Fitting a nanobody to a helix and strand of a SpoIIAA-like protein

This site on a SpoIIAA-like protein from Maricaulis poses a mixed chemical problem. A helix presents small alanines among larger hydrophobic side chains, with charged residues and a strand alongside. A binder has to cover the greasy part while leaving nearby polar groups with partners or access to water.

The target sequence is: MEFEFEPENRLCIYRISGQVTTDLLMATFARARAHEGWSDHYDFMTILTRASLSAMPGPAMTELQTRMAKADPVKSGPRRRAAIVCNDELSHAMLAFWEATAGQRLTTEERVFETERDARAWLAEAP

The starting nanobody is: EVQLVESGGGLVQPGGSLRLSCAASGSTESIDFQAWYRQAPGKGRELVAGIIRSGIIFYADSVKGRFTISRDNAKNTLYLQMNSLRPEDTAVYYCAFIWRRPRRGGHTFYWGQGTLVTVSS

Predicted starting complex, target first:
Amino acid sequence: MEFEFEPENRLCIYRISGQVTTDLLMATFARARAHEGWSDHYDFMTILTRASLSAMPGPAMTELQTRMAKADPVKSGPRRRAAIVCNDELSHAMLAFWEATAGQRLTTEERVFETERDARAWLAEAP
Amino acid sequence: EVQLVESGGGLVQPGGSLRLSCAASGSTESIDFQAWYRQAPGKGRELVAGIIRSGIIFYADSVKGRFTISRDNAKNTLYLQMNSLRPEDTAVYYCAFIWRRPRRGGHTFYWGQGTLVTVSS
Repeated sequence: MEFEFEPENRLCIYRISGQVTTDLLMATFARARAHEGWSDHYDFMTILTRASLSAMPGPAMTELQTRMAKADPVKSGPRRRAAIVCNDELSHAMLAFWEATAGQRLTTEERVFETERDARAWLAEAP
Repeated sequence: EVQLVESGGGLVQPGGSLRLSCAASGSTESIDFQAWYRQAPGKGRELVAGIIRSGIIFYADSVKGRFTISRDNAKNTLYLQMNSLRPEDTAVYYCAFIWRRPRRGGHTFYWGQGTLVTVSS
């Protein structure tokens, strides 16, 4: 599980493969936030490639959302966007639940896409 | 617009069976995902079983071998056959019909109002 920054696009990118767990995600998020390239104003794009969400049923997702909100609290400025890119049908179904519940817990606008191209188009739209 | 109505819940003894139905009305063409979720008192809503457009079926580990999801496309109805019921299966059961939004991203997510299943001696 990796992260990188695109400062020109004000973007933090996570690349995830294999089995996804809450602890692995939280550890990765913490490393990105501690990195010298981090900015509190970056949007997010998470790219799932051959990833399994079988360890992330609904309660685990809402618990993760609560932990994420505590670790990265709201900052001043425009609401940040978080695109999730995934072309696997089962992952899309599970991430629809994430999308539907995120607004209750996260300060980011969460949206799931099939392609990176469409995610980047959305991330580039004016607020 | 889609409306979903669950039915078939009730009180049943441990080891018993129930069959839940979720009747859909409105335009249901090209549904991407059909699923059953449940919510026990004081807990979050959890995925129980689902069918994706390609026909792949998945089950939560806690219900595998006991529950069977199926659909009747002619009747726009999703089913959940629940066998060997246990007290921990007590919950409100919700069906969900889900569409992807191409290009714009995100999903359209419709919930039913839920049907209560109580498994008790």

All structures and effects on binding here come from computation, not experiment. Numbering runs sequentially along each chain, without an antibody scheme. Mutations are always in the binder, and each round builds on the best design so far.

Round 1 makes F33->Y in CDR1 and I52->L in CDR2, which together are expected to strengthen the complex. The old phenylalanine rests on target A93, and the tyrosine reaches H92 as well. The leucine keeps the contact with target E89 and adds L90, while the backbone of binder R53 gains a hydrogen bond to E89. Wider coverage of the helix plausibly explains the gain, though neither mutation is tested alone. Both carry forward.

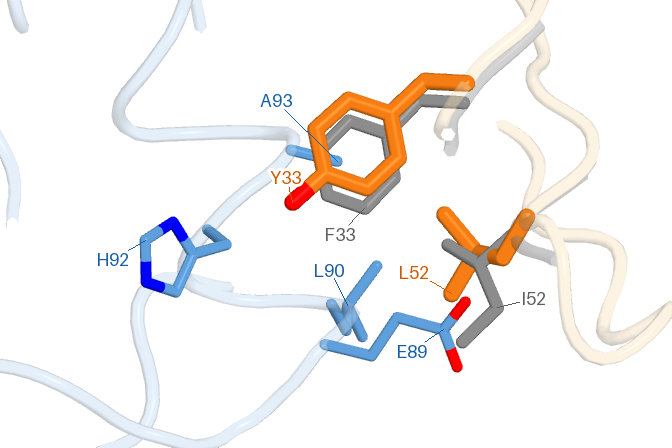
I52->L and F33->Y beside target E89, L90, H92 and A93, with old side chains gray, new ones orange and target residues blue. Each close-up shows one of several predicted models, with close polar atoms joined by dashes; the description keeps to bonds found in a majority of the models.

Round 2 tries S54->T in CDR2 and F109->L in CDR3, and predicted binding remains comparable. Threonine retains a hydroxyl and still hydrogen bonds to target E89, although the backbone bond from this position goes. Leucine touches target A96 but not A100, where phenylalanine covers both. Small gains and losses elsewhere seem to cancel, and neither mutation is kept.

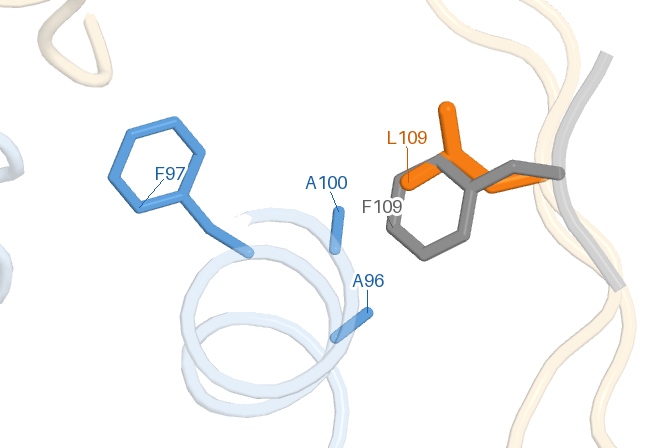
F109->L with target A96, F97 and A100.

In round 3, D32->E in CDR1 and F58->Y in CDR2 give a worse predicted binder than the best design so far. Neither acid at position 32 has a steady target contact. Phenylalanine 58 lies against target L90 and A93, whereas tyrosine only grazes P57 and G58, and binder Y33 loses target H92. A hydroxyl may be unwelcome on this hydrophobic patch. The pair is dropped.

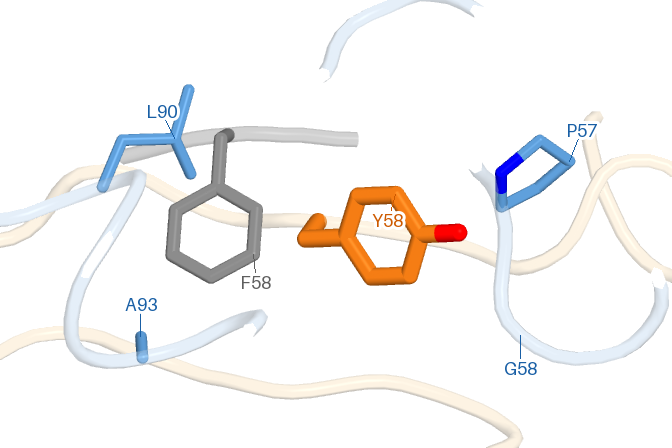
F58->Y with target P57, G58, L90 and A93.

The round 4 variant, with L52->S and the CDR3 mutation G106->N, is predicted to bind far less avidly. No reliable pose emerges, so only the old contacts can guide an explanation. Serine is probably too small and polar to replace leucine against target E89 and L90. Glycine 106 pairs backbone to backbone with target V112, an approach that a side chain could hinder. Either might be responsible, and both are discarded.

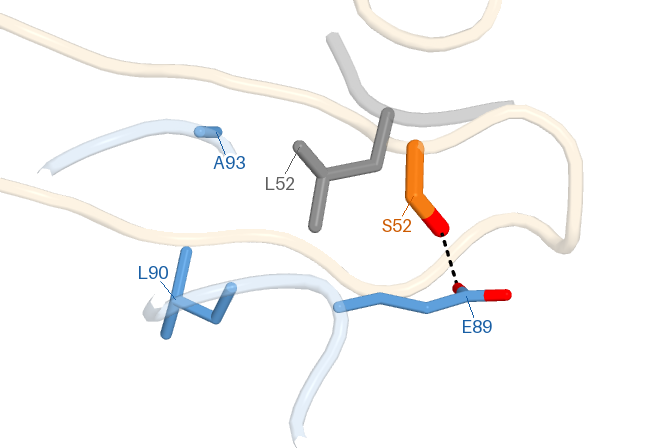
L52->S with target E89, L90 and A93.

Round 5 combines Y33->R with F109->L, which is expected to weaken the complex greatly. The binder cannot be placed with confidence. Since F109->L is tolerated in round 2, suspicion falls on the arginine, which swaps a flat ring on target H92 and A93 for a flexible, charged chain. Neither is kept.

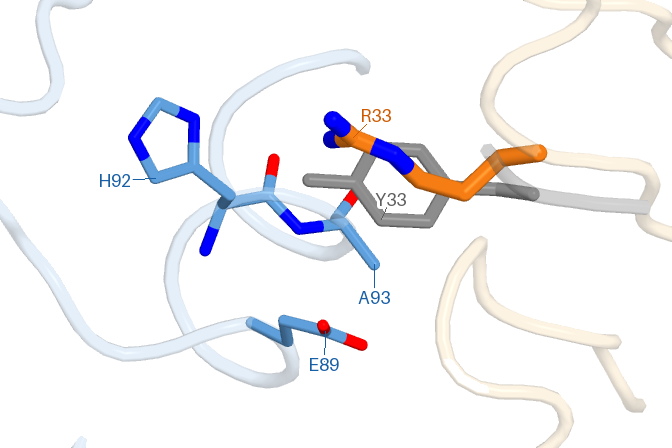
Y33->R with target E89, H92 and A93.

After G106->V and F109->W in round 6, predicted binding deteriorates sharply, and there is again no dependable pose. Valine puts a branched side chain where the binder's backbone meets target V112, and tryptophan may be too bulky for the space over A96 and A100. The two effects cannot be separated, and both mutations are dropped.

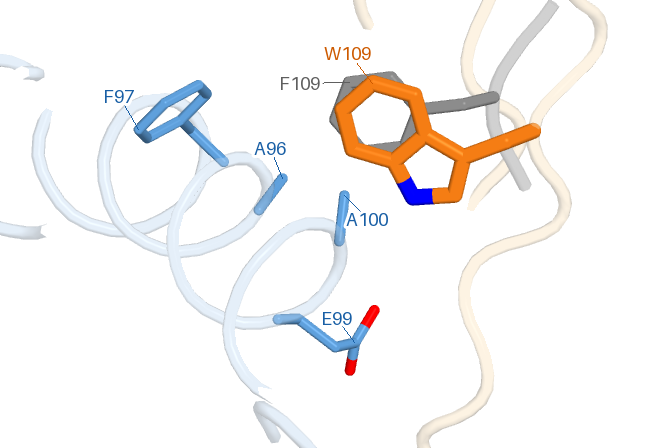
F109->W with target A96, F97, E99 and A100.

Round 7 brings F58->L and, in CDR3, R104->L, yielding a better predicted binder. Position 58 goes from touching target L90 and A93 to touching L90, M94 and F97, a hydrophobic group well suited to leucine. Binder Y33 now reaches A96 and F97, and binder A35 also meets F97, though Y37 loses its packing there. Position 104 keeps its backbone hydrogen bond to target R111 while shedding a positive charge near that arginine. Better packing and less repulsion could both contribute, and both mutations carry forward.

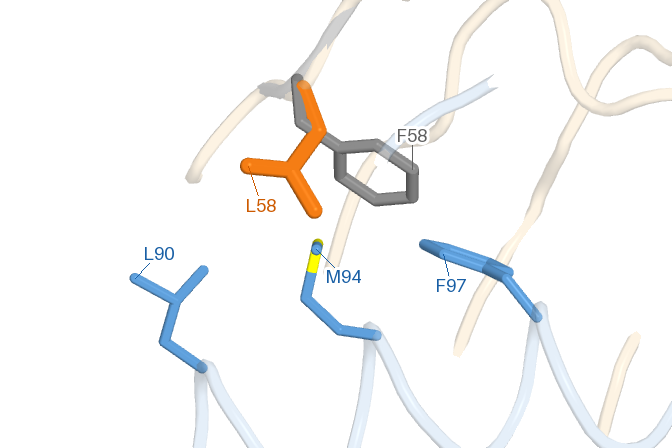
F58->L with target L90, M94 and F97, the old binder superimposed on the new pose.

With Q34->K in CDR1 and W99->E in CDR3, the round 8 variant is expected to bind less avidly. Glutamine 34 only brushes target F97, lysine has no steady contact, and neither residue at binder position 99 has one. Yet binder Y33 and A35 lose F97, and Y37 trades its hydrogen bond to that residue's backbone for packing. The effect looks indirect, perhaps through loop shape. The pair is set aside.

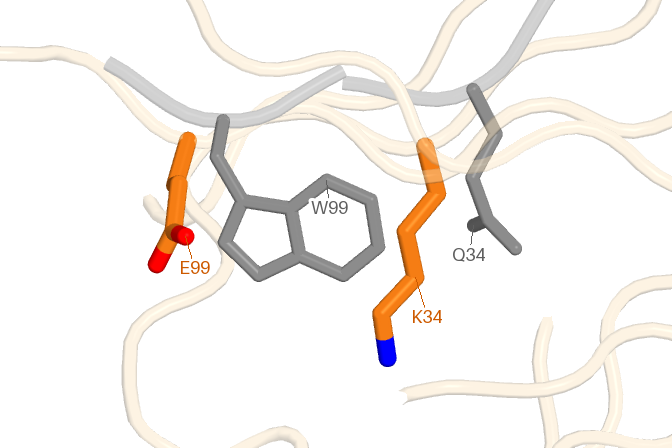
Q34->K and W99->E, with no target residue near enough to draw.

Round 9 makes G105->D and G106->V in CDR3, which are expected to weaken the complex severely. No trustworthy pose results. Beforehand, G105 skims target R111, V112 and F113, while G106 bonds to the V112 backbone. Glycines allow bends and close approaches that other residues resist, so losing both may keep the loop off the strand. The glycines stay.

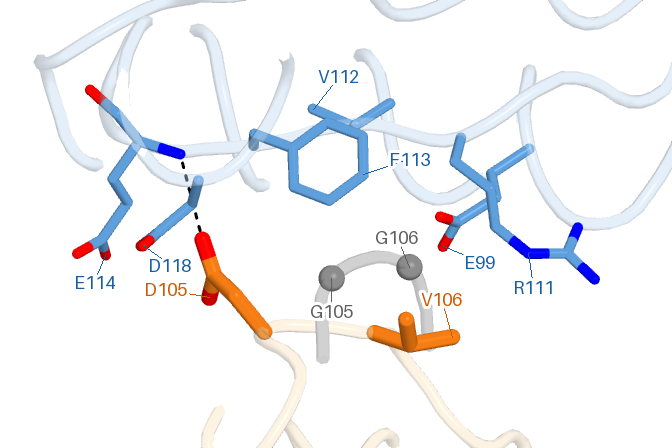
G105->D and G106->V with target E99, R111, V112, F113, E114 and D118.

Following Y33->I and the CDR3 mutation H107->V in round 10, predicted binding falls steeply, leaving no reliable pose. Histidine 107 hydrogen bonds to target H92 and E99 and sits against A96 and V112. Valine's side chain cannot make those hydrogen bonds, and isoleucine is unlikely to span target A93, A96 and F97 as tyrosine does. Both are rejected.

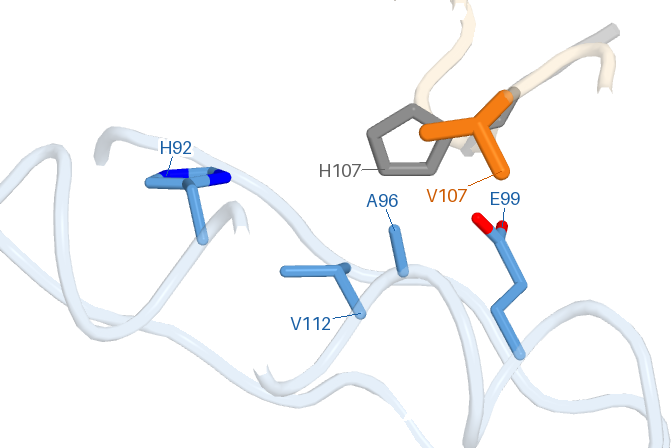
H107->V with target H92, A96, E99 and V112.

In round 11, A35->V in CDR1 and H107->P make a far worse predicted binder, whose placement is uncertain. Alanine 35 touches target F97, where valine might crowd the ring. Proline removes both the histidine's polar ring and its backbone NH, putting the side-chain and backbone bonds to target E99 at risk. Neither is kept.

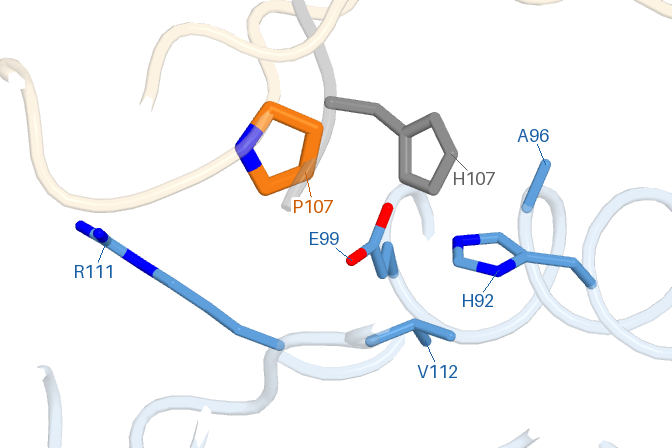
H107->P with target H92, A96, E99, R111 and V112.

The round 12 variant pairs I57->T in CDR2 with W99->E and is predicted to bind more avidly. Neither position has a steady target contact before or after, and the one addition is binder H107 settling against target H92. The contacts do not really explain the gain. W99->E also appears in round 8 with the opposite result, so its companion mutation evidently matters. Both carry forward.

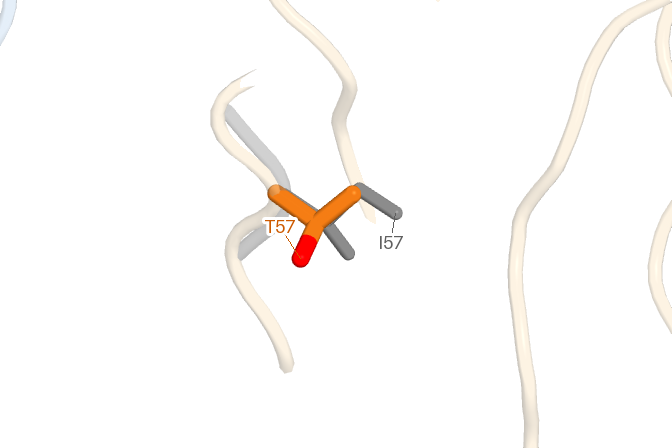
I57->T, with no target residue near enough to draw.

Round 13 tries I51->L in CDR2 with G106->V, and the complex is expected to be much weaker. Position 51 hardly touches target F97 either way. This time there is a pose to inspect: valine leans on target R111, the backbone pairing with V112 is gone, and binder H107 loses its hydrogen bond to H92. Every variant replacing G106 fares badly, which suggests glycine is needed, although it is never changed alone. Both mutations are dropped.

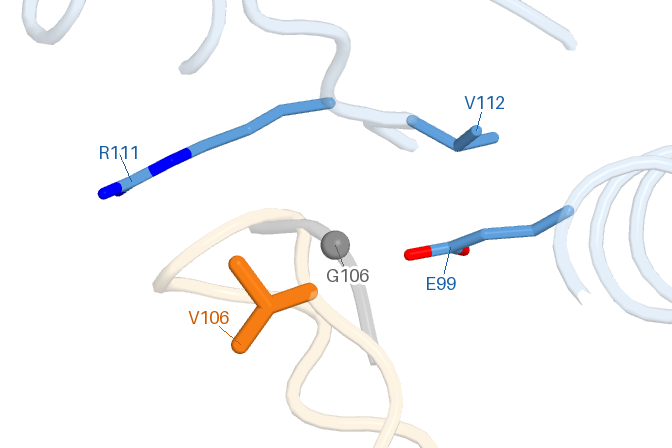
G106->V with target E99, R111 and V112.

After I98->M and R101->W in CDR3, predicted binding in round 14 deteriorates greatly. Position 98 moves from target F97 to A96. Tryptophan removes a like-charge encounter with target R111 and contacts E89, H92, A93 and E114, which sounds attractive. But the pose shifts, and binder Y33 loses H92, A96 and F97. The new ring may be competing with the tyrosine for the helix. Neither is kept.

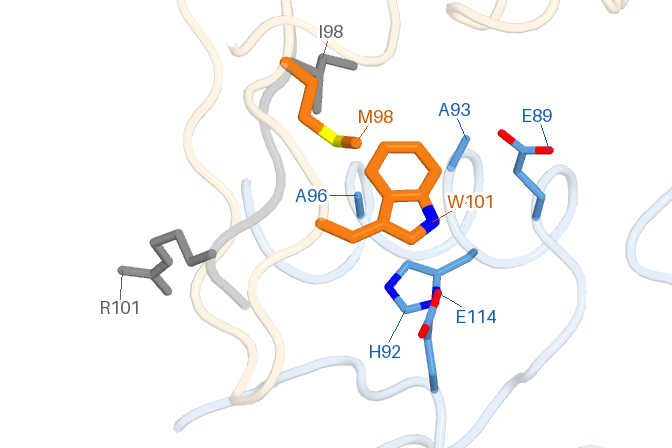
R101->W and I98->M with target E89, H92, A93, A96 and E114, the old binder superimposed on the new pose.

Round 15 uses Y33->N and, in CDR3, R103->G, producing a much worse predicted binder. Arginine 103 has no steady contact, and glycine just grazes target D118. Asparagine keeps only A93 of the tyrosine's partners, and binder A35 and Y37 lose contacts around target F97 and A100. New hydrogen bonds from CDR2 to target E89 apparently cannot make up for the lost packing. The pair is discarded.

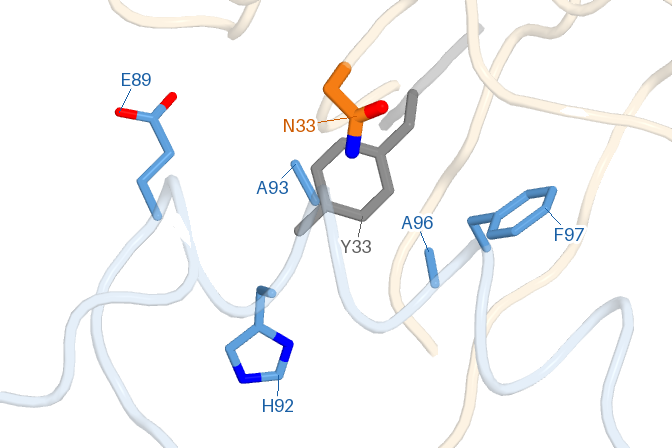
Y33->N with target E89, H92, A93, A96 and F97.

The round 16 variant, carrying Y33->L and R101->K, is expected to bind far less avidly. Lysine has no steady contact, so the clash of charges with target R111 disappears, but the pose shifts and leucine retains only target A93. Binder A35 and Y37 suffer as in round 15. Hydrophobicity alone seems insufficient at position 33, where a broad ring probably matters. Both are dropped.

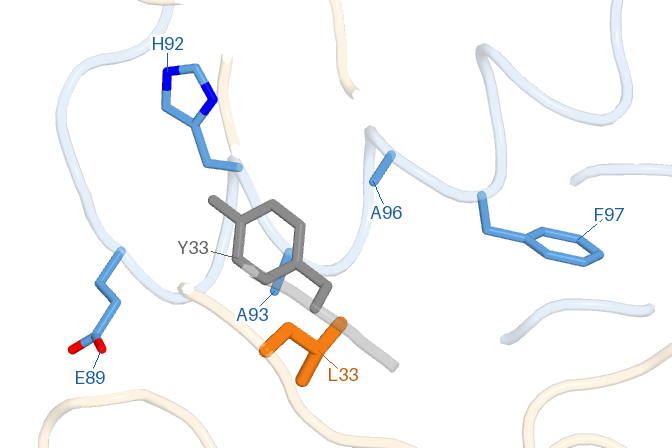
Y33->L with target E89, H92, A93, A96 and F97.

Round 17 makes L104->A and H107->R, which are expected to weaken the complex greatly, and no credible pose is found. Position 104 bonds to target R111 through its backbone, which alanine could also do, so the arginine is the likelier cause. It could in principle pair with target E99, but may be too long for the histidine's place against H92 and A96. Neither is kept.

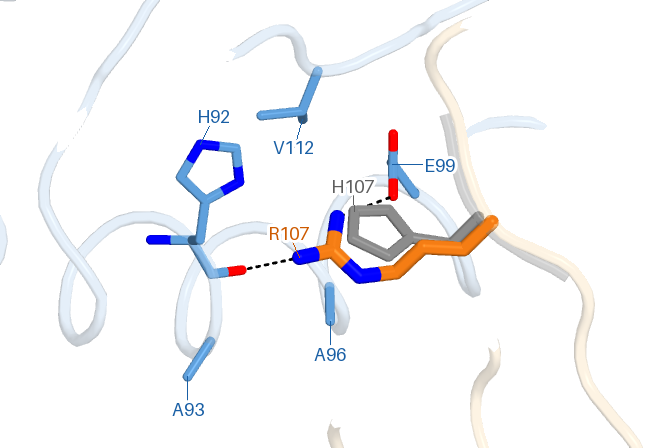
H107->R with target H92, A93, A96, E99 and V112.

The best design overall comes from round 12 and carries F33->Y, I52->L, I57->T, F58->L, W99->E and R104->L. It has a confidently modelled interface and is predicted to bind far better than the start.

Its sequence is: EVQLVESGGGLVQPGGSLRLSCAASGSTESIDYQAWYRQAPGKGRELVAGILRSGITLYADSVKGRFTISRDNAKNTLYLQMNSLRPEDTAVYYCAFIERRPRLGGHTFYWGQGTLVTVSS

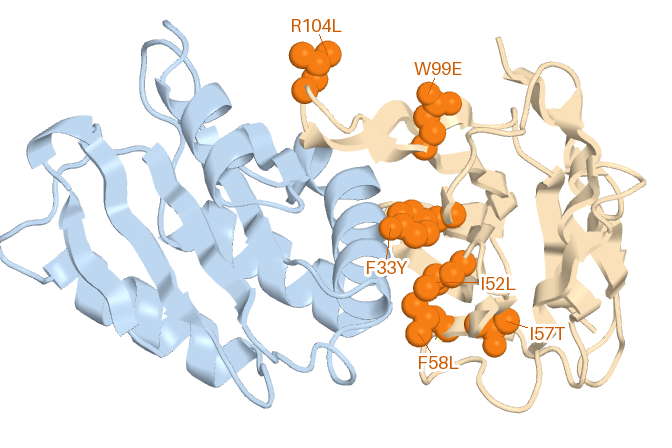
The final complex, with the target pale blue, the binder pale orange and side chains that differ from the start as orange spheres.

For this target, the predictions favor broad hydrophobic coverage of the helix. That means tyrosine at binder position 33 across target H92, A93, A96 and F97, and leucines at 52 and 58 around target L90. Binder A35, Y37, L47 and I98 surround target F97, while F109 and W111 cover target A100.

At the polar edge, they favor keeping binder H107 bonded to target H92 and E99, binder R100 in salt bridges with target E89 and E114, and glycine at 106 for backbone pairing with target V112. Since mutations come in pairs, individual preferences remain inferences. The predictions argue against nonaromatic residues at 33, tyrosine at 58, replacing G106 or H107, and adding bulk that wins new contacts at the expense of the central helix packing.